Scientist: What surface does this nanobody cover on its target, an ArsR family transcriptional regulator from Nitrososphaerota?

The target sequence is MIITTQALKKAILAALADEDMTKILNAVMVISKSVNSIMREQNIPYTTAYRKIKWLLKQGLLVVDRIEITPDGKKSSLVHATLQSIAVKYEQDGMIIVEAEENLNALKKVMKKFLSME

The starting binder is QLQLVESGGGLVQAGGSMRLSCAASGTIDVNVMGWHRQAPGKQRELVARITVLLTYYDDSVKGRFTISRDNTKNTVYLQMNSLKVEDTAVYYCAALAQDFAAGSDAKLYWGQGTQVTVSS

Predicted complex (target, then binder):
């Protein structure tokens, strides 16, 4: 699917240009993970990982999949990437085309909840 | 802690157009936004919703209604063209959202509803 929304296209390009953001997105493409898991696996400082995850959530490039209770009794959000593939094309006329596929597994629960009746 | 503020609605003649808006206010992350409607004597039904990329429309509104989203304002719009009498309903904004910092599960939030009346 070609990305036609300029704000989303800009957000995708910015994320791909950021080494930490690409590590975060790759880490949670197949399964959802907590900030702490991403931080340890990708060797990203906690404050940096938290800030970039919040930005990615705001842009719609991440979604919270579920909540886990850590061994110390605290709640931890697990995040999932909303896109599973991204292709960028630079055309002869200088146009940048961004193509992406939605990660339907990540969005399945979200869709079921949205369709629920009271 | 999410509030949905709907605007638009009212009376319009068949064949006319109307635009609904819904702004989400709060500090929580919004995953899906959309519109449901409830006609008198009927159950509430999904009209349209939007995620990151994908729009969905009920078959009864395809080609006439357009949903769009401004993520920077957490606002969803429903442009309704070629309105029919059977489009008469209360239209409810809906959002599936969660608070990442608080570690809460996603919850479905509803607006107050706005009446759309299409007269022949």
């Amino acid at each position: 699917m070609i990305i036609t929304t300029q704000a989303l296209k800009k957000a995708i390009l910015a994320a791909l240009a950021d080494e930490d953001m690409t590590k975060i997105l790759n880490a949670v493409m197949v399964i959802s993970k907590s900030v702490n898991s991403i931080m340890r696996e990708q060797n990203i400082p906690y404050t940096t990982a938290y800030r970039k995850i919040k930005w990615l959530l705001k842009q719609g490039l991440l979604v919270v999949d579920r909540i886990e209770i850590t061994p110390d009794g605290k709640k931890s959000s697990l995040v999932h990437a909303t896109l599973q593939s991204i292709a960028v094309k630079y055309e002869q006329d200088g146009m940048i085309i961004v193509e992406a596929e939605e990660n339907l597994n990540a969005l399945k629960k979200v869709m079921k909840k949205f369709l629920s009746m009271e | 802690q999410l509030q949905l503020v709907e605007s638009g609605g009212g009376l319009v003649q068949a064949g006319g157009s109307m635009r609904l808006s819904c702004a989400a206010s709060g500090t929580i992350d919004v995953n899906v936004m959309g519109w449901h409607r409830q006609a008198p004597g009927k159950q509430r039904e999904l009209v349209a919703r939007i995620t990151v990329l994908l729009t969905y429309y009920d078959d009864s509104v395809k080609g006439r209604f357009t949903i769009s989203r401004d993520n920077t304002k957490n606002t969803v719009y429903l442009q309704m063209n070629s309105l029919k009498v059977e489009d008469t309903a209360v239209y409810y904004c809906a959002a599936l959202a969660q608070d990442f910092a608080a570690g809460s599960d996603a919850k479905l939030y509803w607006g107050q509803g706005t009446q759309v009346t299409v007269s022949s």

Colleague: It covers several helices and neighboring strands and loops. Numbering each chain sequentially, without an antibody scheme, binder Phe100 in CDR3 sits among target Val35, Tyr50, Ile53, Leu57 and Val79. CDR2 meets target Leu8, Gly60 and Glu102, while framework and loop residues surround target Phe114. All structures and binding effects here are computed, with no assay behind them.

Scientist: Does G34R in CDR1 improve complementarity with the target?

Colleague: No, predicted binding worsens greatly. Binder Gly34 grazes target Phe114, and the variant has no reliable pose. A long, charged side chain probably fits poorly beside that ring.

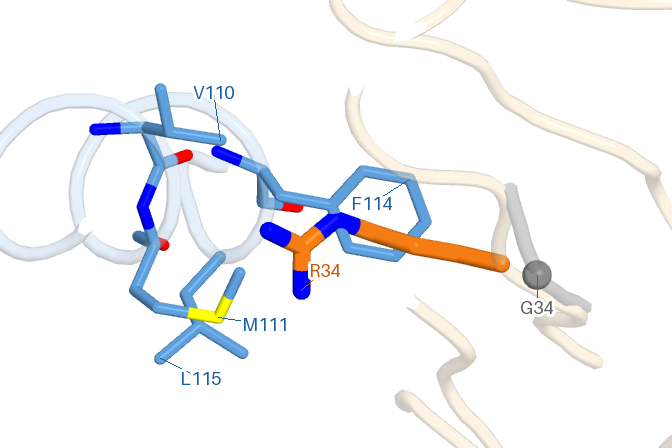
G34R is overlaid on the earlier pose, old residue gray and new orange, with target Met111 and Phe114 in blue. The close-ups each come from a single predicted structure, whose polar contacts are dashed; the text counts only contacts that most of the models share.

Scientist: Does the T51Y, S104T variant bind more tightly or more loosely than the parent sequence, our best so far?

Colleague: Neither; it is predicted to bind about as well, so the parent stays. Binder Tyr51 trades threonine's hydrogen bond to target Glu102 for packing against Val63, Thr82 and Leu107, perhaps offset by lost CDR1 contacts. Binder position 104 still only brushes target Ile67.

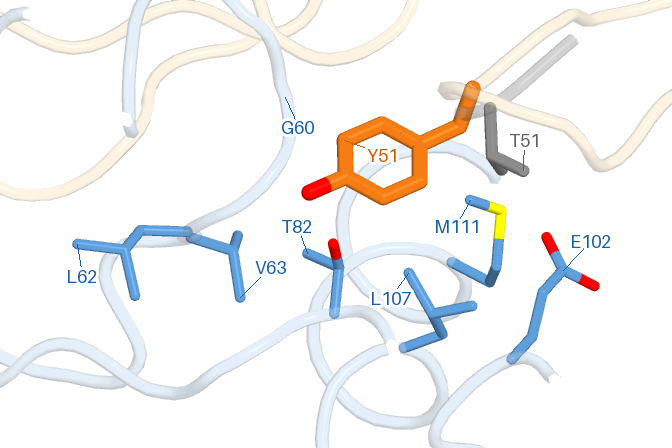
T51Y is shown with target Val63, Thr82, Glu102 and Leu107.

Scientist: True or false: F100L with A106Y makes a weaker binder.

Colleague: True, it is predicted to be weaker, with no dependable pose. Leucine probably fills the hydrophobic pocket less well than binder Phe100, though the new tyrosine near target Lys113 could also contribute.

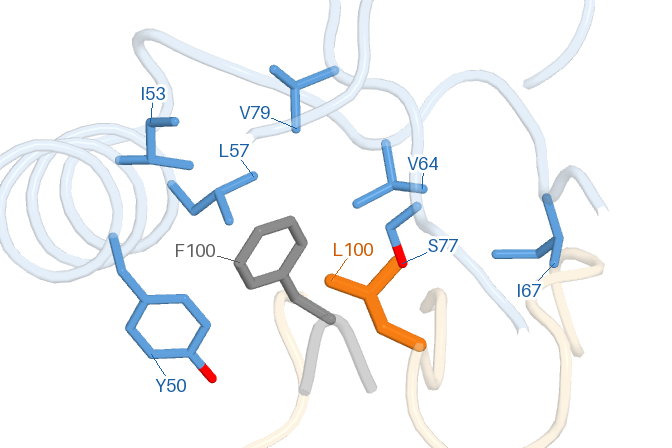
F100L is overlaid on the earlier pose beside target Tyr50, Ile53 and Leu57.

Scientist: Does L54F with S104P improve binding, or is it a liability?

Colleague: It's a large predicted liability. Binder Leu54 rests against target Glu102 in the parent, but the variant cannot be placed confidently. Proline may distort CDR3, though neither mutation is isolated.

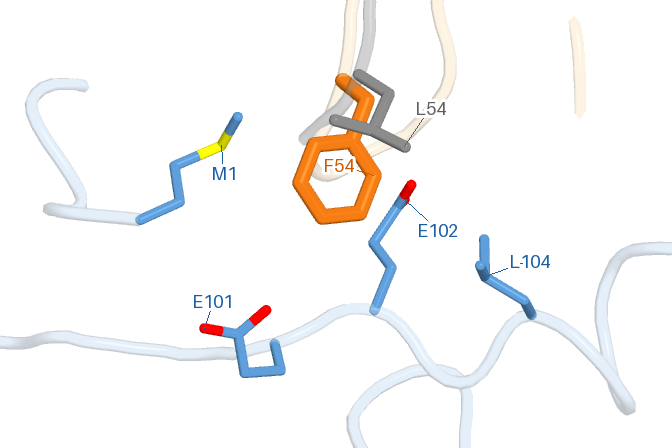
L54F is overlaid on the earlier pose beside target Met1 and Glu102.

Scientist: Should L54W with A106Q be avoided?

Colleague: Not necessarily; it's neutral in the predictions, and isn't kept. Binder Trp54 adds packing against target Met1 and Leu83, and binder Gln106 hydrogen-bonds to target Lys113 and the Val64 backbone. Losses elsewhere, including binder Phe100's backbone bond to target Ser77, may cancel those gains.

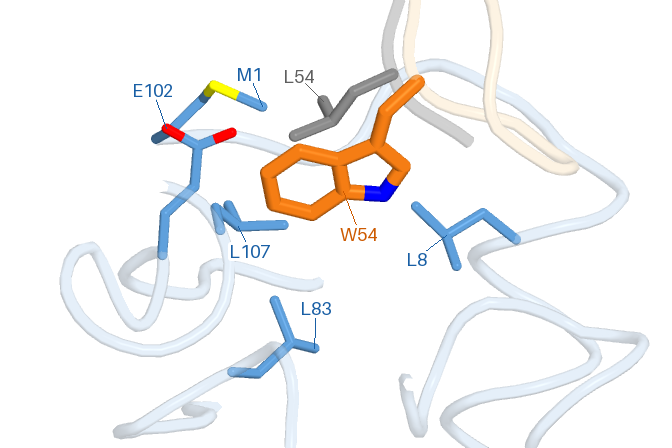
L54W appears in the new pose with target Met1, Leu83 and Glu102.

Scientist: Does the V32M, G34Y variant retain less affinity than the parent sequence?

Colleague: Yes, its computed affinity is far lower, and its pose is uncertain. Binder Val32 normally lies against target Val110 and Phe114. Enlarging both CDR1 residues may crowd that helix.

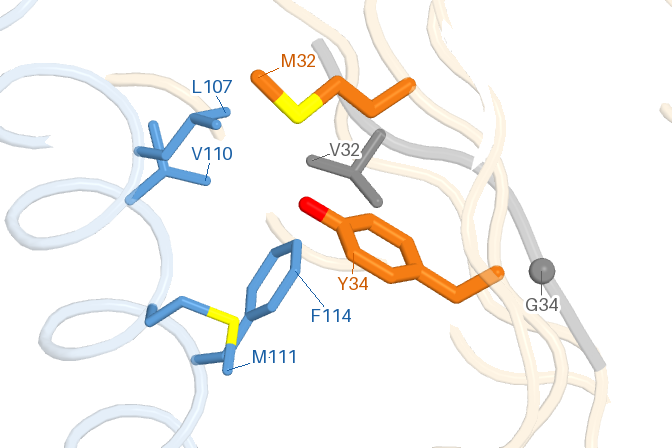
V32M and G34Y are shown with target Val110, Met111 and Phe114.

Scientist: Does V32A with V52A improve complementarity?

Colleague: No, predicted binding is essentially unchanged. Binder Ala32 loses target Val110, and binder Ala52 loses target Leu8 and Thr82. Binder Leu53 picks up the Leu8 contact, perhaps compensating. The starting sequence remains the parent.

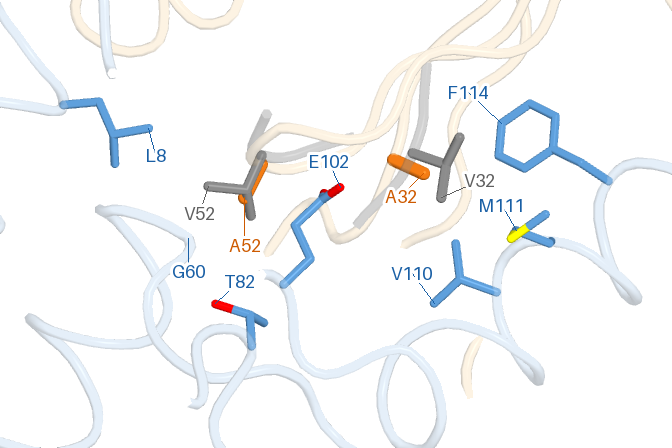
V32A and V52A are shown with target Leu8, Gly60, Val110 and Phe114.

Scientist: Does V52G with A95Y bind more tightly or more loosely?

Colleague: More tightly, by prediction, and this becomes the parent sequence. Binder Gly52 gives up valine's packing and the pose shifts. Binder Leu53 now nestles against target Ala7 and Leu8 and forms a backbone-to-backbone hydrogen bond with target Gln59. Glycine may let CDR2 settle closer. Binder Tyr95 makes no lasting target contact, but could contribute indirectly.

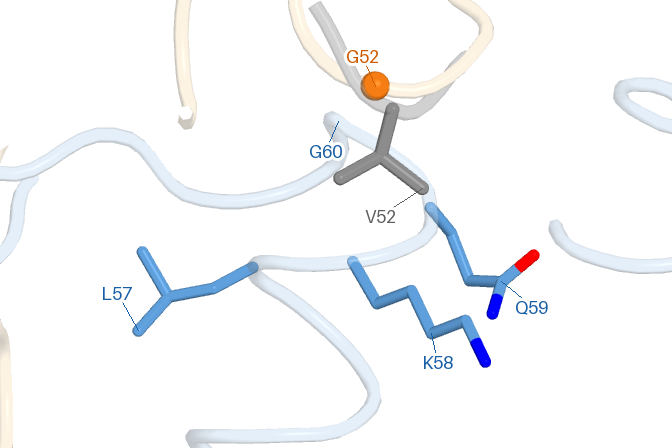
V52G appears in the new pose with target Leu57, Lys58, Gln59 and Gly60.

Scientist: True or false: L53I with L54R weakens binding.

Colleague: True, modelled binding weakens. Binder Arg54 forms a salt bridge with target Glu102, but the pose shifts and binder Ile53 lacks leucine's contacts with target Ala7 and Gln59. The charge pair apparently cannot compensate.

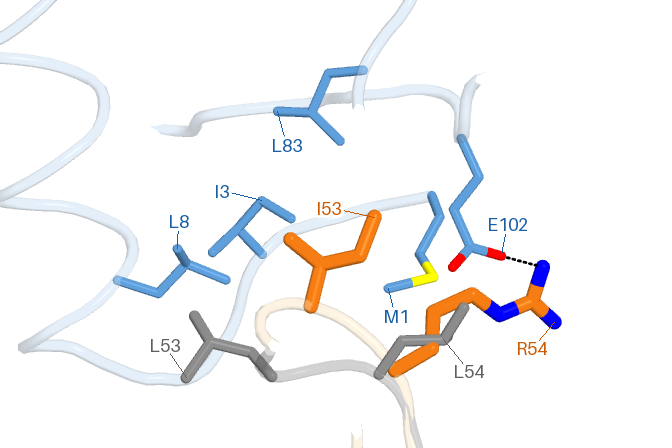
L53I and L54R appear in the new pose with target Met1, Leu8 and Glu102.

Scientist: Is L54R alone an improvement or a liability?

Colleague: It's a predicted liability. Binder position 54 again exchanges packing against target Leu83 for the Glu102 salt bridge, and binder Leu53 loses target Ala7 and Gln59. Arginine alone thus seems enough to draw CDR2 out of place.

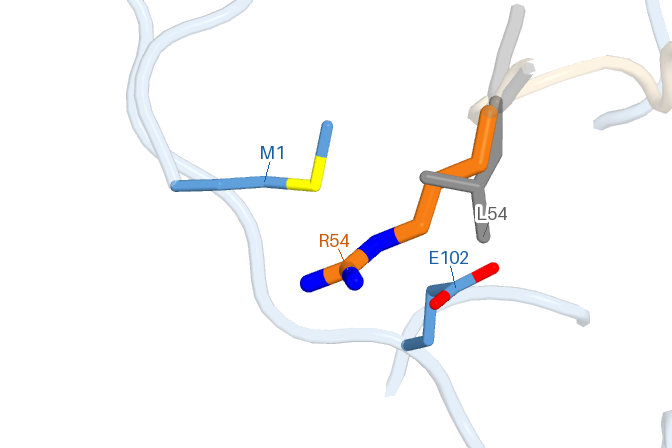
L54R appears in the new pose with target Met1 and Glu102.

Scientist: Should G34R with L108G be avoided?

Colleague: Yes, predicted binding drops sharply. Binder Arg34 reaches target Met111, but binder Gly108 loses leucine's packing against target Phe114 and Met117. Adding charge and removing hydrophobic cover could both hurt at this nonpolar patch.

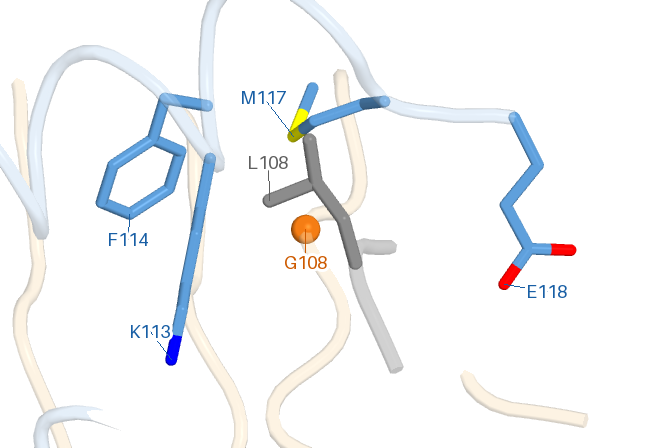
L108G is shown with target Phe114, Met117 and Glu118.

Scientist: Does the M33V, G52Y variant retain less affinity?

Colleague: Yes, it is expected to retain far less. Binder position 33 scarcely meets the target either way. Binder Tyr52 contacts target Gly60, Thr82 and Leu107, but the pose moves and binder Leu53 loses target Ala7 and Gln59. The ring plausibly props the loop away.

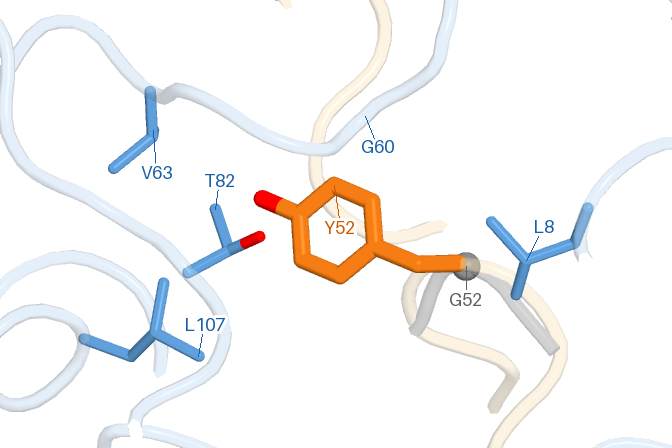
G52Y appears in the new pose with target Gly60, Thr82 and Leu107.

Scientist: Does V32I improve complementarity?

Colleague: Yes, predicted binding improves, and the mutation joins the parent sequence. Binder Ile32 touches target Val110 and Phe114 just as valine does. Its extra carbon probably fills the space against that hydrophobic helix face more snugly.

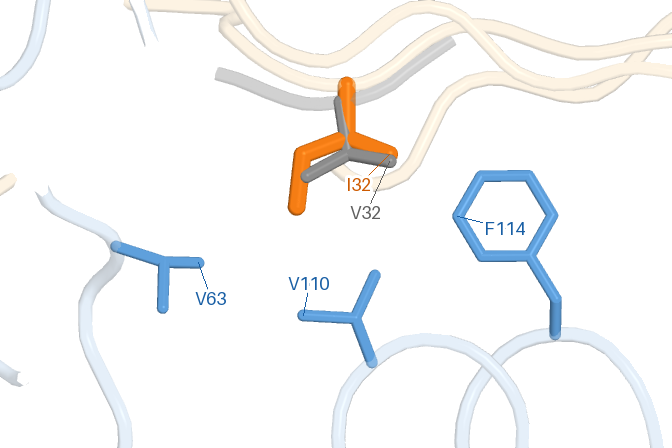
V32I is shown with target Val63, Val110 and Phe114.

Scientist: With I32V and G52V, is binding tighter or looser?

Colleague: Much looser, according to the prediction. Binder Val52 regains target Leu8 and Thr82, but the pose shifts, binder Leu53 leaves target Ala7 and Leu8, and binder Val32 loses target Val110. Binder Tyr95 remains, so it appears unable to hold the favored arrangement alone.

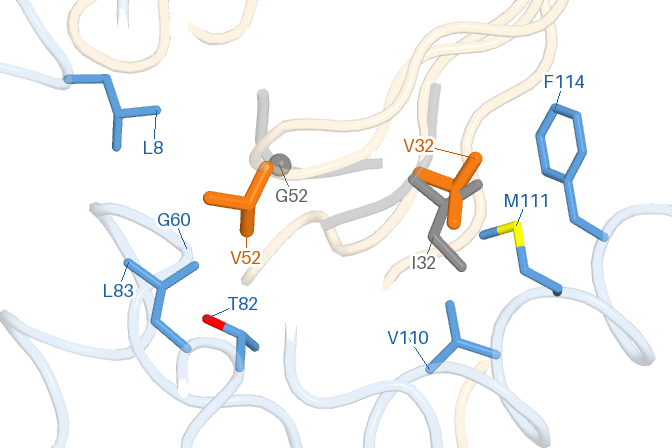
I32V and G52V appear in the new pose with target Leu8, Thr82 and Phe114.

Scientist: True or false: R49F with T55Y makes a weaker binder.

Colleague: True, computed binding is weaker. Binder Phe49 keeps target Phe114 and adds Leu107 and Val110, while binder position 55 still only skims target Glu102. These contacts don't explain the decline.

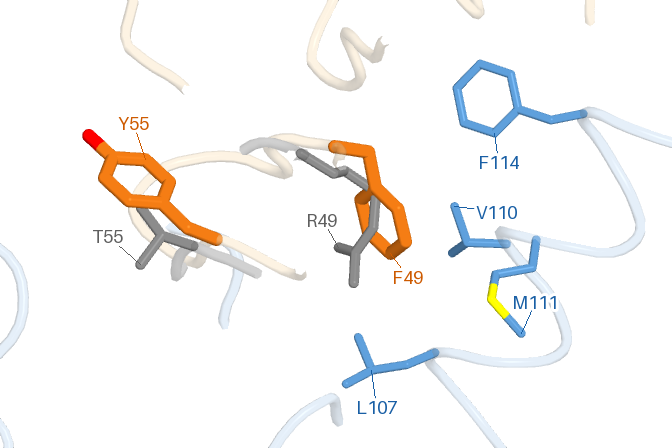
R49F and T55Y are shown with target Leu107, Val110 and Phe114.

Scientist: Does R49K with L53F help, or is it a liability?

Colleague: It's a severe predicted liability, leaving no trustworthy pose. Phenylalanine may be too bulky for binder Leu53's place beside target Leu8 and Gln59. Lysine keeps the charge but lacks arginine's flat end group, which may matter near target Phe114.

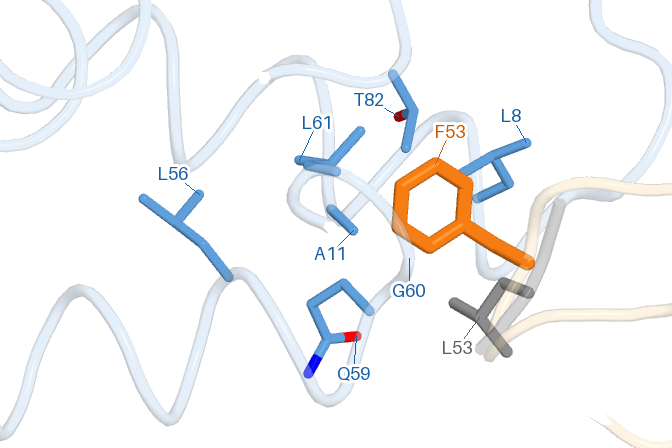
L53F is overlaid on the earlier pose beside target Leu8, Gln59 and Gly60.

Scientist: Should T51I with A102L be avoided?

Colleague: No, it boosts predicted binding, and both mutations enter the parent sequence. Direct contact stays light, with binder Ile51 near target Val63 and Leu107, and binder Leu102 near target Lys75. However, binder Arg49 gains a salt bridge to target Glu102 and packing against Met111. The benefit may be indirect, and neither mutation can take sole credit.

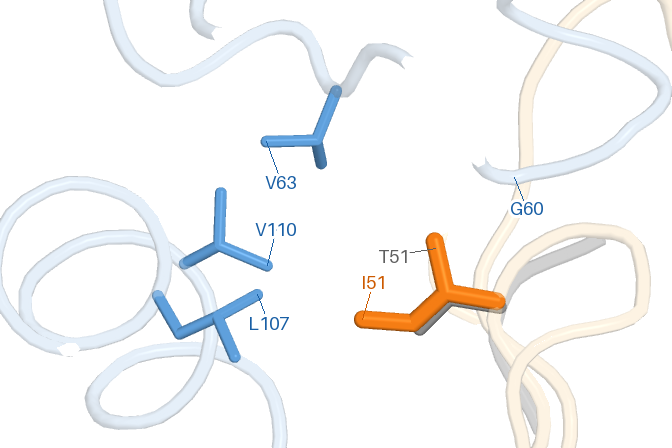
T51I is shown with target Gly60, Val63 and Leu107.

Scientist: Does the G34I, L96N variant retain less affinity?

Colleague: Yes, its modelled affinity is lower. Both new side chains reach target Phe114, but binder His36 loses its packing and hydrogen bond there, and binder position 96 leaves target Lys113. The new contacts seem to displace better ones.

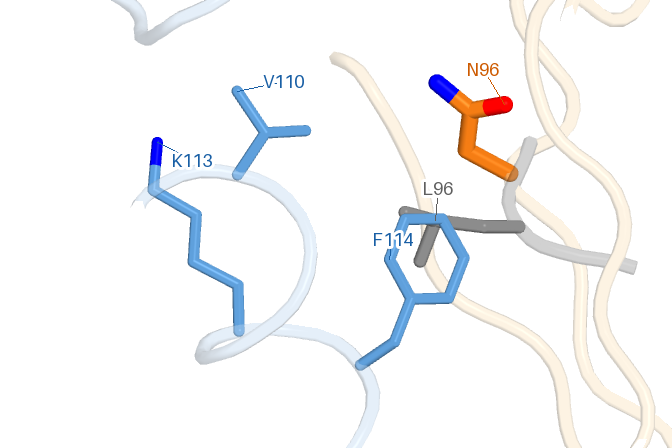
L96N is shown with target Val110, Lys113 and Phe114.

Scientist: Does G34R improve complementarity in this parent sequence?

Colleague: No, predicted binding worsens. Binder Arg34 only brushes target Met111 and Leu115. Meanwhile binder Ile32 loses its packing and binder His36 loses its bond to the target Phe114 backbone, suggesting that arginine disturbs its neighbors' fit.

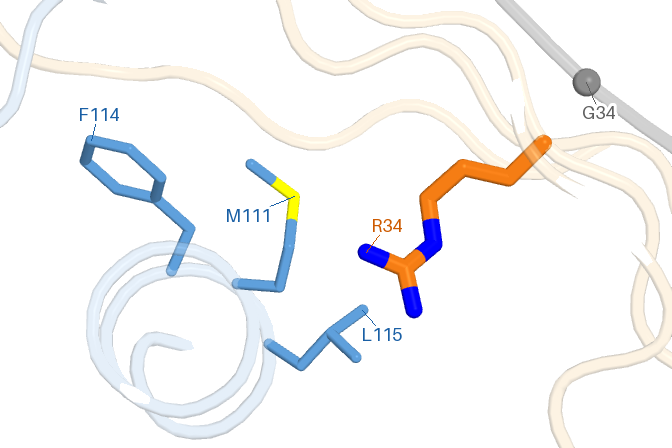
G34R is shown with target Met111, Phe114 and Leu115.

Scientist: Which design is best overall?

Colleague: The one carrying V32I, T51I, V52G, A95Y and A102L. It is predicted to bind far better than the start, with a confidently modelled interface.

Its sequence is QLQLVESGGGLVQAGGSMRLSCAASGTIDVNIMGWHRQAPGKQRELVARIIGLLTYYDDSVKGRFTISRDNTKNTVYLQMNSLKVEDTAVYYCAYLAQDFALGSDAKLYWGQGTQVTVSS

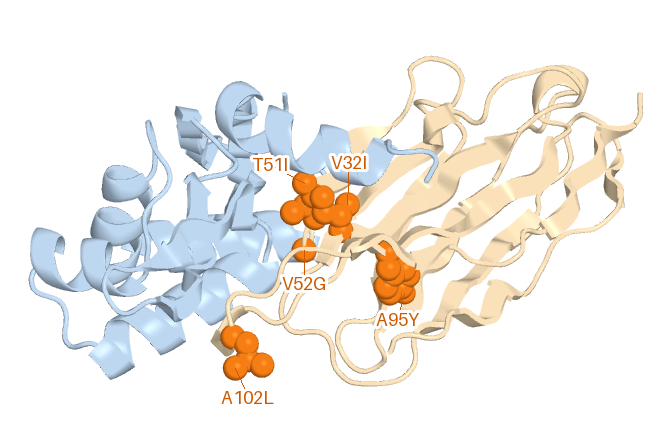
The final complex shows the target in pale blue, the binder in pale orange and the mutated side chains as orange spheres.

Scientist: What does this target want from a binder?

Colleague: The predictions favor close hydrophobic fit in three areas. Binder Phe100 supplies an aromatic ring to the pocket around target Tyr50 and Leu57, plus a backbone bond to Ser77. Around target Phe114, they favor binder Ile32, Leu46 and Leu108 for nonpolar packing, His36 for hydrogen bonding, and Arg49, which also pairs with target Glu102. In CDR2, they favor glycine at 52 and leucines at 53 and 54, which reach target Ala7, Leu8, Gln59 and Leu83.

They disfavor bulk at binder position 34 and arginine at 54. Variants that enlarge Gly52 or shrink Phe100 or Leu108 also fare worse, though each carries a second mutation. An added contact, even a salt bridge, tends not to help predicted binding when it costs the fit of neighboring residues.